The target is Sordarin/hypoxysordarin biosynthesis cluster protein G from Sordaria araneosa: MAGKEIQTPDQAEAFVAKVFDVLDSYDYTRFGEVLSTDLKYEGGLQKTSGLDNFINDIKASTQRMPGLQTSHSRYRTELTAEGTIYSEGHSNASLESNPGKVVTVPMIGVFKLDSEDGKIKEMRIYKDRLPFLALHQALPGMKANN

The starting design is a 65-residue minibinder: SNLYLVKEEIYDIILDILSGSKDKEETLELIDELEEIVDNELNDDPELKKDMKEVVEYLKEKAKQ

Predicted structure:
Amino acid sequence: MAGKEIQTPDQAEAFVAKVFDVLDSYDYTRFGEVLSTDLKYEGGLQKTSGLDNFINDIKASTQRMPGLQTSHSRYRTELTAEGTIYSEGHSNASLESNPGKVVTVPMIGVFKLDSEDGKIKEMRIYKDRLPFLALHQALPGMKANN
Amino acid sequence: SNLYLVKEEIYDIILDILSGSKDKEETLELIDELEEIVDNELNDDPELKKDMKEVVEYLKEKAKQ
């Protein structure tokens, strides 16, 4: 019954917090708790159909940045009459090897729920990930966290 | 051009270079591709273009080692 009872912005915010707790765990066995099997995902250049494909894409991406840790915060969550959730907040990233160096970017998430099981059937994430490259190594022209 | 998507492309290329997943020839090809994108697709954000040109030159120099 993931998101079946969402009727208020506060309930939507709590649900989005749970979604990111699941995603940021990188425990892929938990992704089905909040994401539909037939998920449609869009983020940047990535358009993915299906939960299994989404998980495989994340696995491939994390291999390029080993030890990546992420967290997400929210400062505004809106719920439309149709039940679509819009979330404004921040995406925070660090590497396990240097946990005191955190890079933070603003992000917007859009979540559409399946009416039958309350899981996310459509998810769109918009954020500028270029600053996250500073985690990998200090690049000229990039702002590096100390 | 769509600057958001250009930034995502730049991100992916640089991450492939930095991750060490590519051999030297592949890395040089990625650097050439990155330079082309930076030179041609960042005109709408001159400060980012300047910053990315510095990254391209850094990566070229590192690859000579």

The site centres on a nonpolar stretch of the target, Leu130 and Leu133, bordered by charged Arg64, Asp128 and Arg129. The binder's first helix lies across it, from the target's Gly44–Leu45 loop to His136, while its third helix meets the target loop spanning Leu139 to Met142. All structures here, and all judgments of whether an edit strengthens, weakens or maintains binding, come from computation rather than measurement. Each trial modifies the incumbent, the best design so far.

Trial 1, Y11I with L18Q, is expected to reduce affinity sharply. In the starting binder, Tyr11 rests against target Arg129, Leu130 and Leu133, and Leu18 against target His136 and Leu139. The variant cannot be placed reliably, so its contacts are unknown. Losing a ring and making a nonpolar contact polar could both contribute.

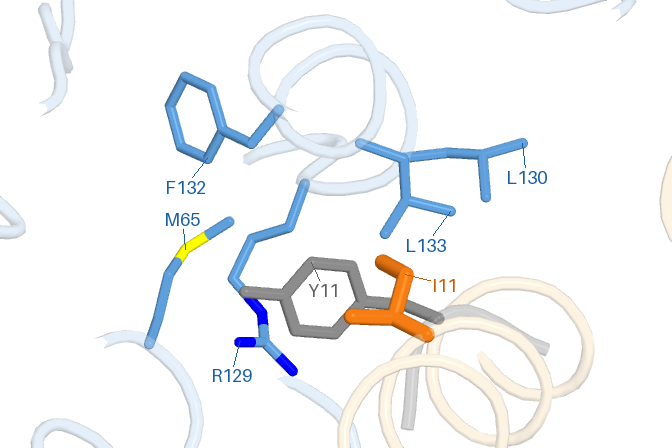
Y11I is shown near target Arg129, Leu130 and Leu133, with the old side chain gray, the new one orange and target residues blue. Only one of the repeated predictions is pictured each time, with dashes for its possible hydrogen bonds; the description keeps to bonds found in a majority of the models.

Trial 2 makes Y4T, which is expected to leave affinity about the same, so the starting design stays. Binder Tyr4 touches target Gly44 and Tyr126 and hydrogen-bonds to the Gly44 backbone, whereas threonine makes no lasting contact. New interactions, including a salt bridge from binder Asp51 to target Lys143, may compensate.

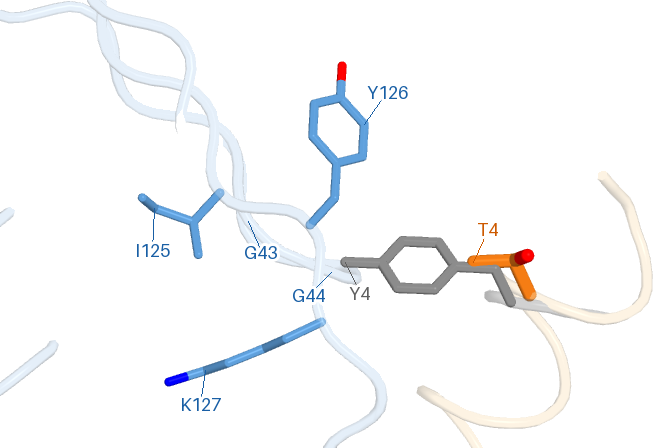
Y4T is shown beside target Gly44 and Tyr126.

In trial 3, D12E with L15I is expected to enhance affinity, and the variant becomes the incumbent. Binder Glu12 keeps the salt bridges to target Arg64 and Arg129, perhaps reaching them more comfortably with its extra methylene. Binder Ile15 still meets target Arg64 and Leu133 but trades Met65 for His136. Either edit could account for the gain.

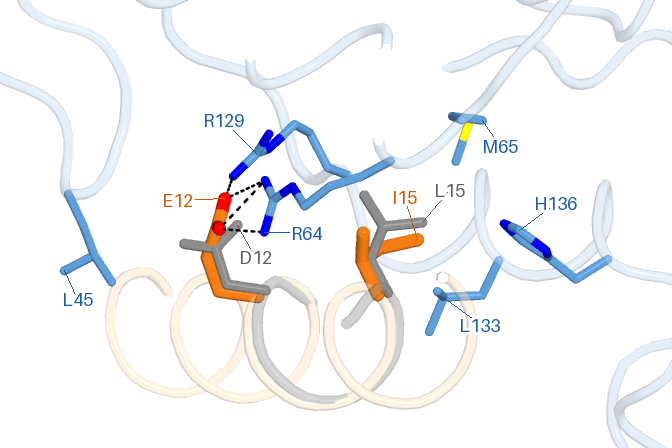
L15I and D12E appear with target Arg64, Arg129, Leu133 and His136.

Trial 4 combines L5S, D51K and V55S, and is expected to reduce affinity. Binder Leu5 lies against target Gly44 and Leu45, but serine only grazes Leu45. On the third helix, Lys51 and Ser55 just brush the target, where their predecessors also did little. Replacing two nonpolar side chains with serine may cost packing, and binder Tyr4 also loses its hold on target Gly44.

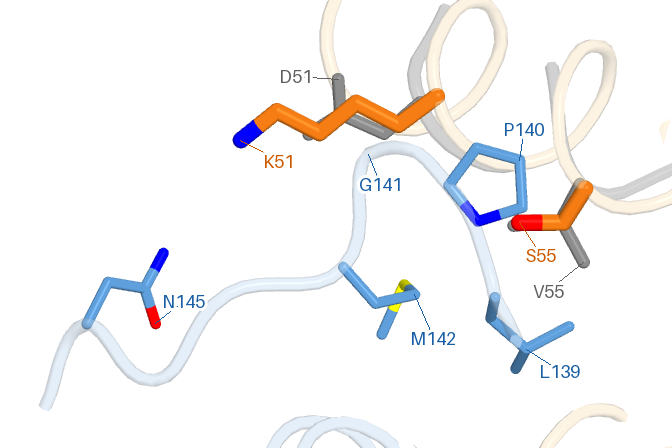
V55S and D51K are drawn with target Leu139, Pro140, Gly141 and Asn145.

Trial 5 pairs E9D with I15N and is expected to reduce affinity greatly. Binder Asp9 makes fuller contact with target Leu45 than glutamate did. Binder Asn15 hydrogen-bonds to target His136 but gives up isoleucine's packing against Arg64, Leu133 and His136. A hydrogen bond is probably poor payment for that nonpolar surface, though the edits are not separated.

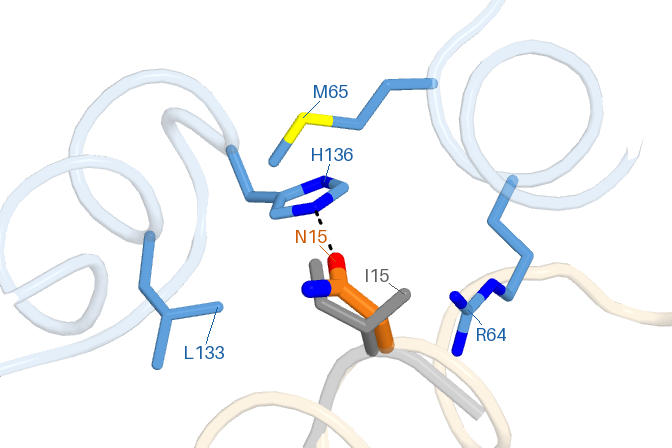
I15N is shown among target Arg64, Met65, Leu133 and His136.

Y58L, alone in trial 6, is expected to reduce affinity. From the third helix, Tyr58 covers target Ala138, Leu139 and Pro140 and hydrogen-bonds to the Ala138 backbone. Leucine retains only Pro140, suggesting that this loop suits the reach and broad face of tyrosine.

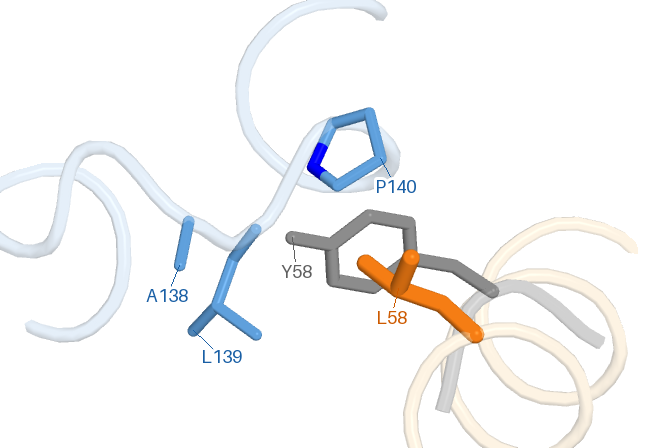
Y58L appears beside target Ala138, Leu139 and Pro140.

Trial 7 introduces K7Y, Y11V and L18I, a set expected to reduce affinity substantially. Binder Tyr7 still touches target Leu130 but cannot replace lysine's salt bridge to Asp128. Binder Val11 keeps the tyrosine's partners with a much smaller side chain, and Ile18 holds target His136 while losing Leu139. The missing charge and ring are both plausible causes.

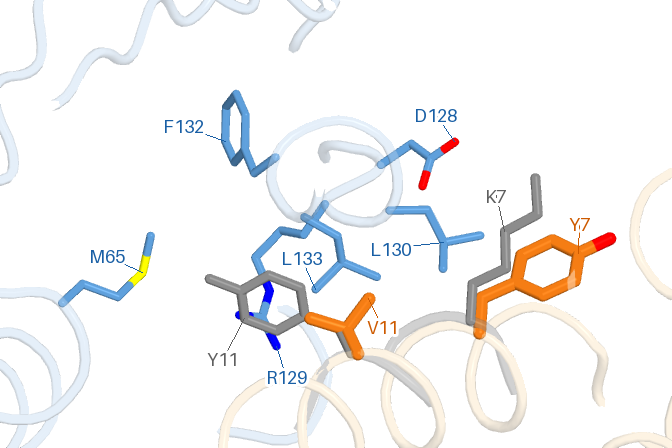
Y11V and K7Y are shown with target Asp128, Arg129, Leu130 and Leu133.

In trial 8, L5Q with I10Y is expected to reduce affinity by a wide margin. Binder Gln5 keeps target Leu45 but loses Gly44, and binder position 10 switches from target Leu130 to Leu133. Tyrosine may be too bulky for isoleucine's place, although these modest contact changes do not fully explain the drop.

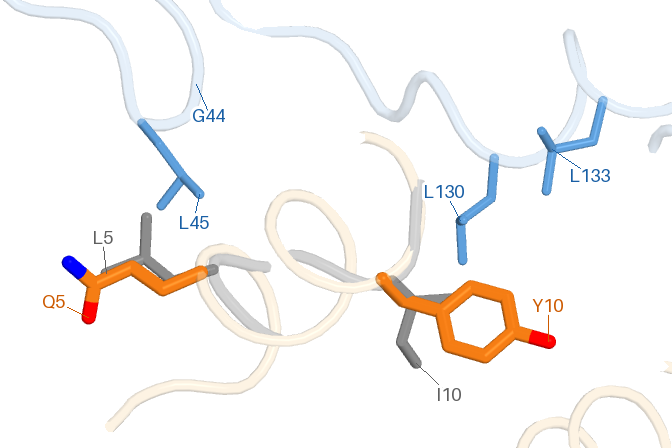
L5Q and I10Y appear with target Gly44, Leu45, Leu130 and Leu133.

Trial 9, Y11F with T27I, is expected to reduce affinity slightly. Without the hydroxyl, binder Phe11 still covers target Arg129, Leu130 and Leu133. Position 27, on the binder's second helix, has no stable target contact either way. Binder Tyr58 loses its interactions with target Ala138, which may explain the small cost.

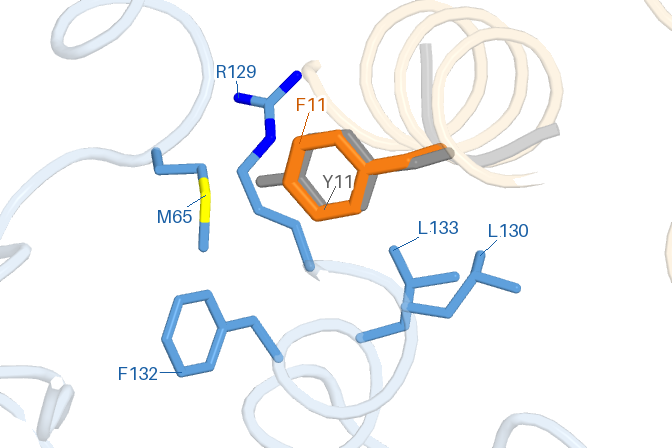
Y11F is drawn near target Arg129, Leu130 and Leu133.

Trial 10 brings together E9P, E12D and D16E, and is expected to reduce affinity sharply. Binder Asp12 keeps target Arg129 and gains a hydrogen bond to Gln46 but no longer bridges to Arg64, while binder Glu16 preserves its own Arg64 bridge. Pro9 sits against target Leu45, yet proline lacks the backbone NH that a helix needs. Distortion would fit the contacts that binder Tyr4 and Glu8 lose at that target loop.

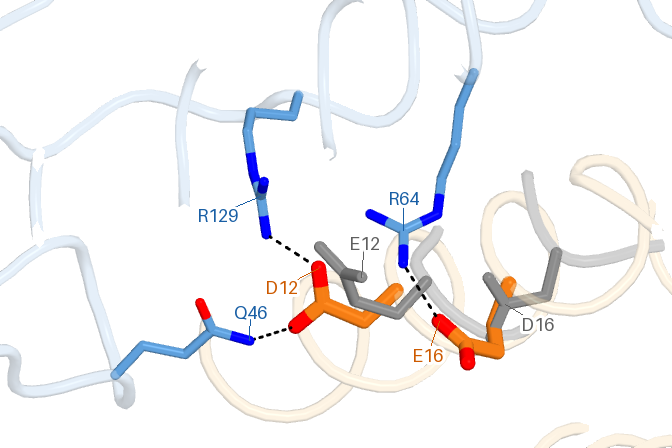
E12D and D16E are shown with target Gln46, Arg64 and Arg129.

In trial 11, K7R with L18I is expected to enhance affinity, and both edits carry forward. Binder Arg7 retains lysine's salt bridge to target Asp128 and its contact with Leu130, and now also packs against Asp128. Ile18 touches target His136 and Leu139, as leucine did. The broader arginine head may help, as may new hydrogen bonds from binder Tyr4 and Glu8 to the target backbone. L18I also appeared in trial 7, so it is evidently not harmful in every setting.

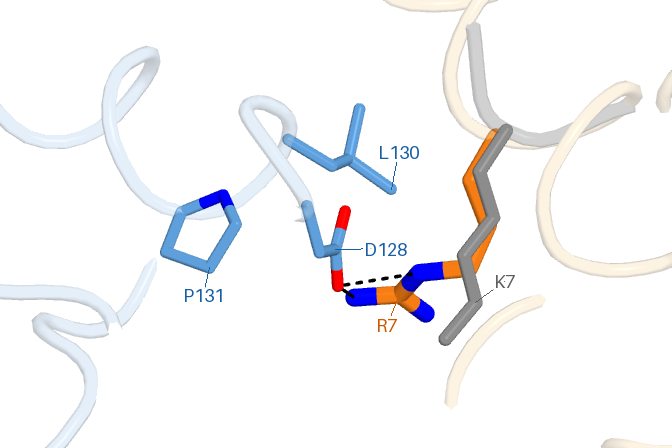
K7R appears beside target Asp128, Leu130 and Pro131.

Trial 12 makes D51N, M52Y and L59Y, and is expected to preserve affinity, leaving the incumbent in place. Binder Asn51 remains marginal. Tyr52 adds target Leu130, Leu133 and Asn146 to methionine's Met142 contact, and Tyr59 gains packing against target Leu139 and a hydrogen bond to the Ala138 backbone. Binder Ile18, Leu48 and Val55 lose contacts, however, so the new rings may simply redistribute the packing.

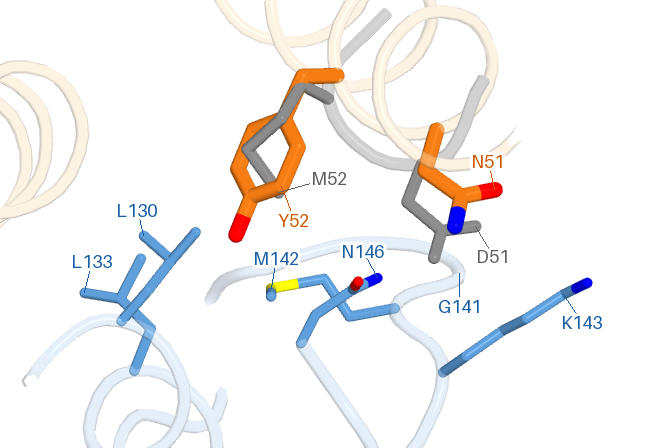
M52Y and D51N are drawn with target Leu130, Leu133, Met142 and Asn146.

Y11F, I15L and A63V, in trial 13, are expected to leave affinity essentially unchanged and are not kept. Binder Phe11 holds the tyrosine's partners, Leu15 keeps target Arg64 and Met65 but loses Leu133 and His136, and binder position 63 stays off the interface. New contacts from binder Arg7 to target Ala144 and Asn145 may offset the losses.

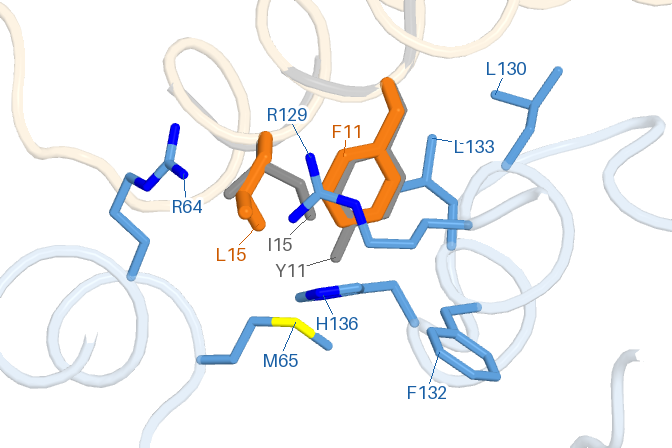
Y11F and I15L are shown among target Arg64, Met65, Leu130 and Leu133.

Trial 14 combines Y11F, L28I and V55I, is expected to enhance affinity, and supplies the next incumbent. The contacts do not explain why: binder Phe11 keeps the same partners, Ile55 meets target Pro140 as valine did, and position 28 in the second helix makes no stable target contact. Subtler packing is a possibility. Given its mixed earlier results, Y11F cannot take the credit alone.

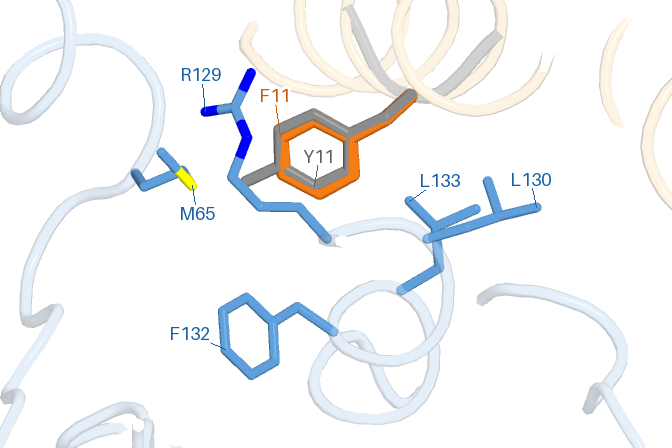
Y11F appears with target Arg129, Leu130, Phe132 and Leu133.

Trial 15 restores two starting residues through I15L and I55V, and is expected to reduce affinity. Binder Leu15 again loses target Leu133 and His136, and the smaller Val55 only skims target Pro140. This supports isoleucine at one or both positions without showing which matters more.

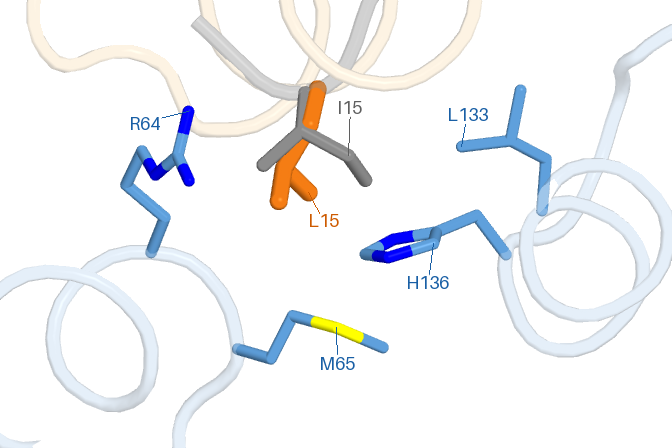
I15L is drawn with target Arg64, Met65, Leu133 and His136.

In trial 16, Y4K, I14F and I18T are expected to reduce affinity greatly. In the incumbent, Tyr4 engages target Gly44 and Lys127, Ile14 target Leu133, and Ile18 target His136 and Leu139. No dependable bound arrangement emerges for the variant, so crowding at binder position 14 and lost nonpolar contact at 4 and 18 are only guesses.

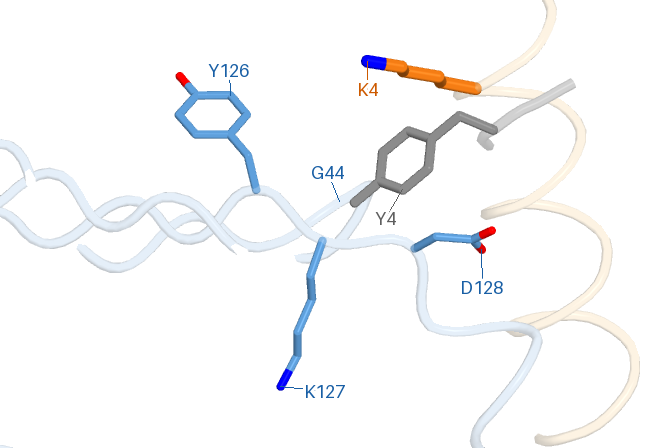
Y4K is shown near target Gly44, Tyr126, Lys127 and Asp128.

Trial 17, E9R, is expected to enhance affinity slightly, and the edit joins the incumbent. Binder Glu9 hardly reaches target Leu45, whereas arginine lies against it, and binder Ile14 gains target Leu139. The long aliphatic stem may help. Aspartate and proline here also met Leu45 in poorly performing combinations, so that contact is no guarantee.

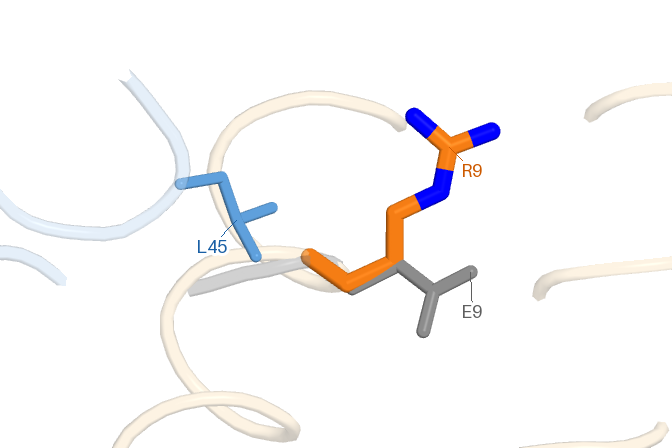
E9R appears beside target Leu45.

Trial 18, S21T with T27V, is expected to reduce affinity and is not kept. In a binder loop, Thr21 grazes target Gln63 as well as the Arg64 that serine brushed, while binder Val27 remains off the interface. Binder Ile14 loses target Leu139, but the edited residues' own contacts offer no clear explanation.

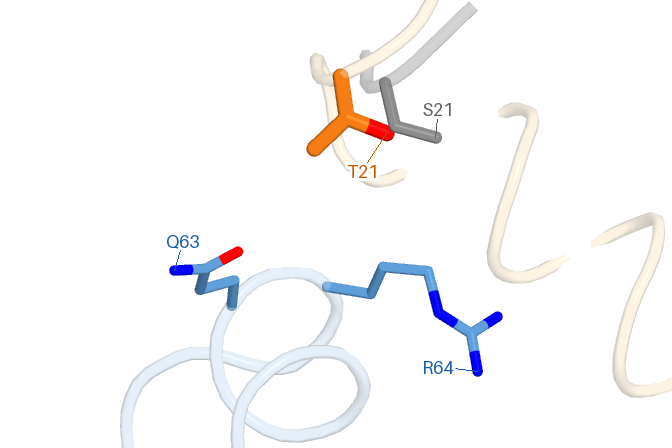
S21T is drawn near target Gln63 and Arg64.

The overall best is the trial 17 design, which carries K7R, E9R, Y11F, D12E, L15I, L18I, L28I and V55I and is predicted to bind far better than the start.

Its sequence is: SNLYLVRERIFEIIIDIISGSKDKEETIELIDELEEIVDNELNDDPELKKDMKEIVEYLKEKAKQ

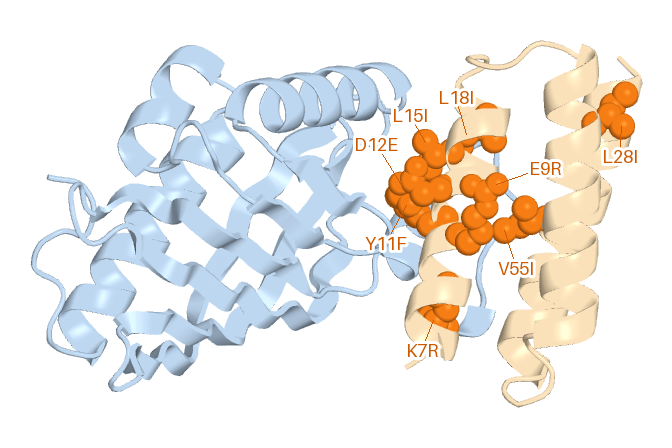
The final complex has the target in pale blue and the binder in pale orange, with side chains that differ from the start as orange spheres.

For this target, the predictions favor a first helix with a nonpolar face over target Leu130, Leu133, His136 and Leu139: an aromatic ring at binder position 11, with isoleucines at 10, 14, 15 and 18. Around that face they favor complementary charges, with binder Arg7 meeting target Asp128, Glu12 bridging target Arg64 and Arg129, and an acid at 16 also serving Arg64. Binder Leu5 and Arg9 cover target Leu45, while Ile55 and Tyr58 on the third helix cover the loop around target Pro140.

The predictions disfavor proline in the first helix, loss of the ring at binder position 11 or 58, polar replacements at 5, 15 or 18, and aromatic bulk at 10 or 14. Most of these preferences are inferred from combined edits, with only Tyr58 and the small benefit of Arg9 supported by single ones.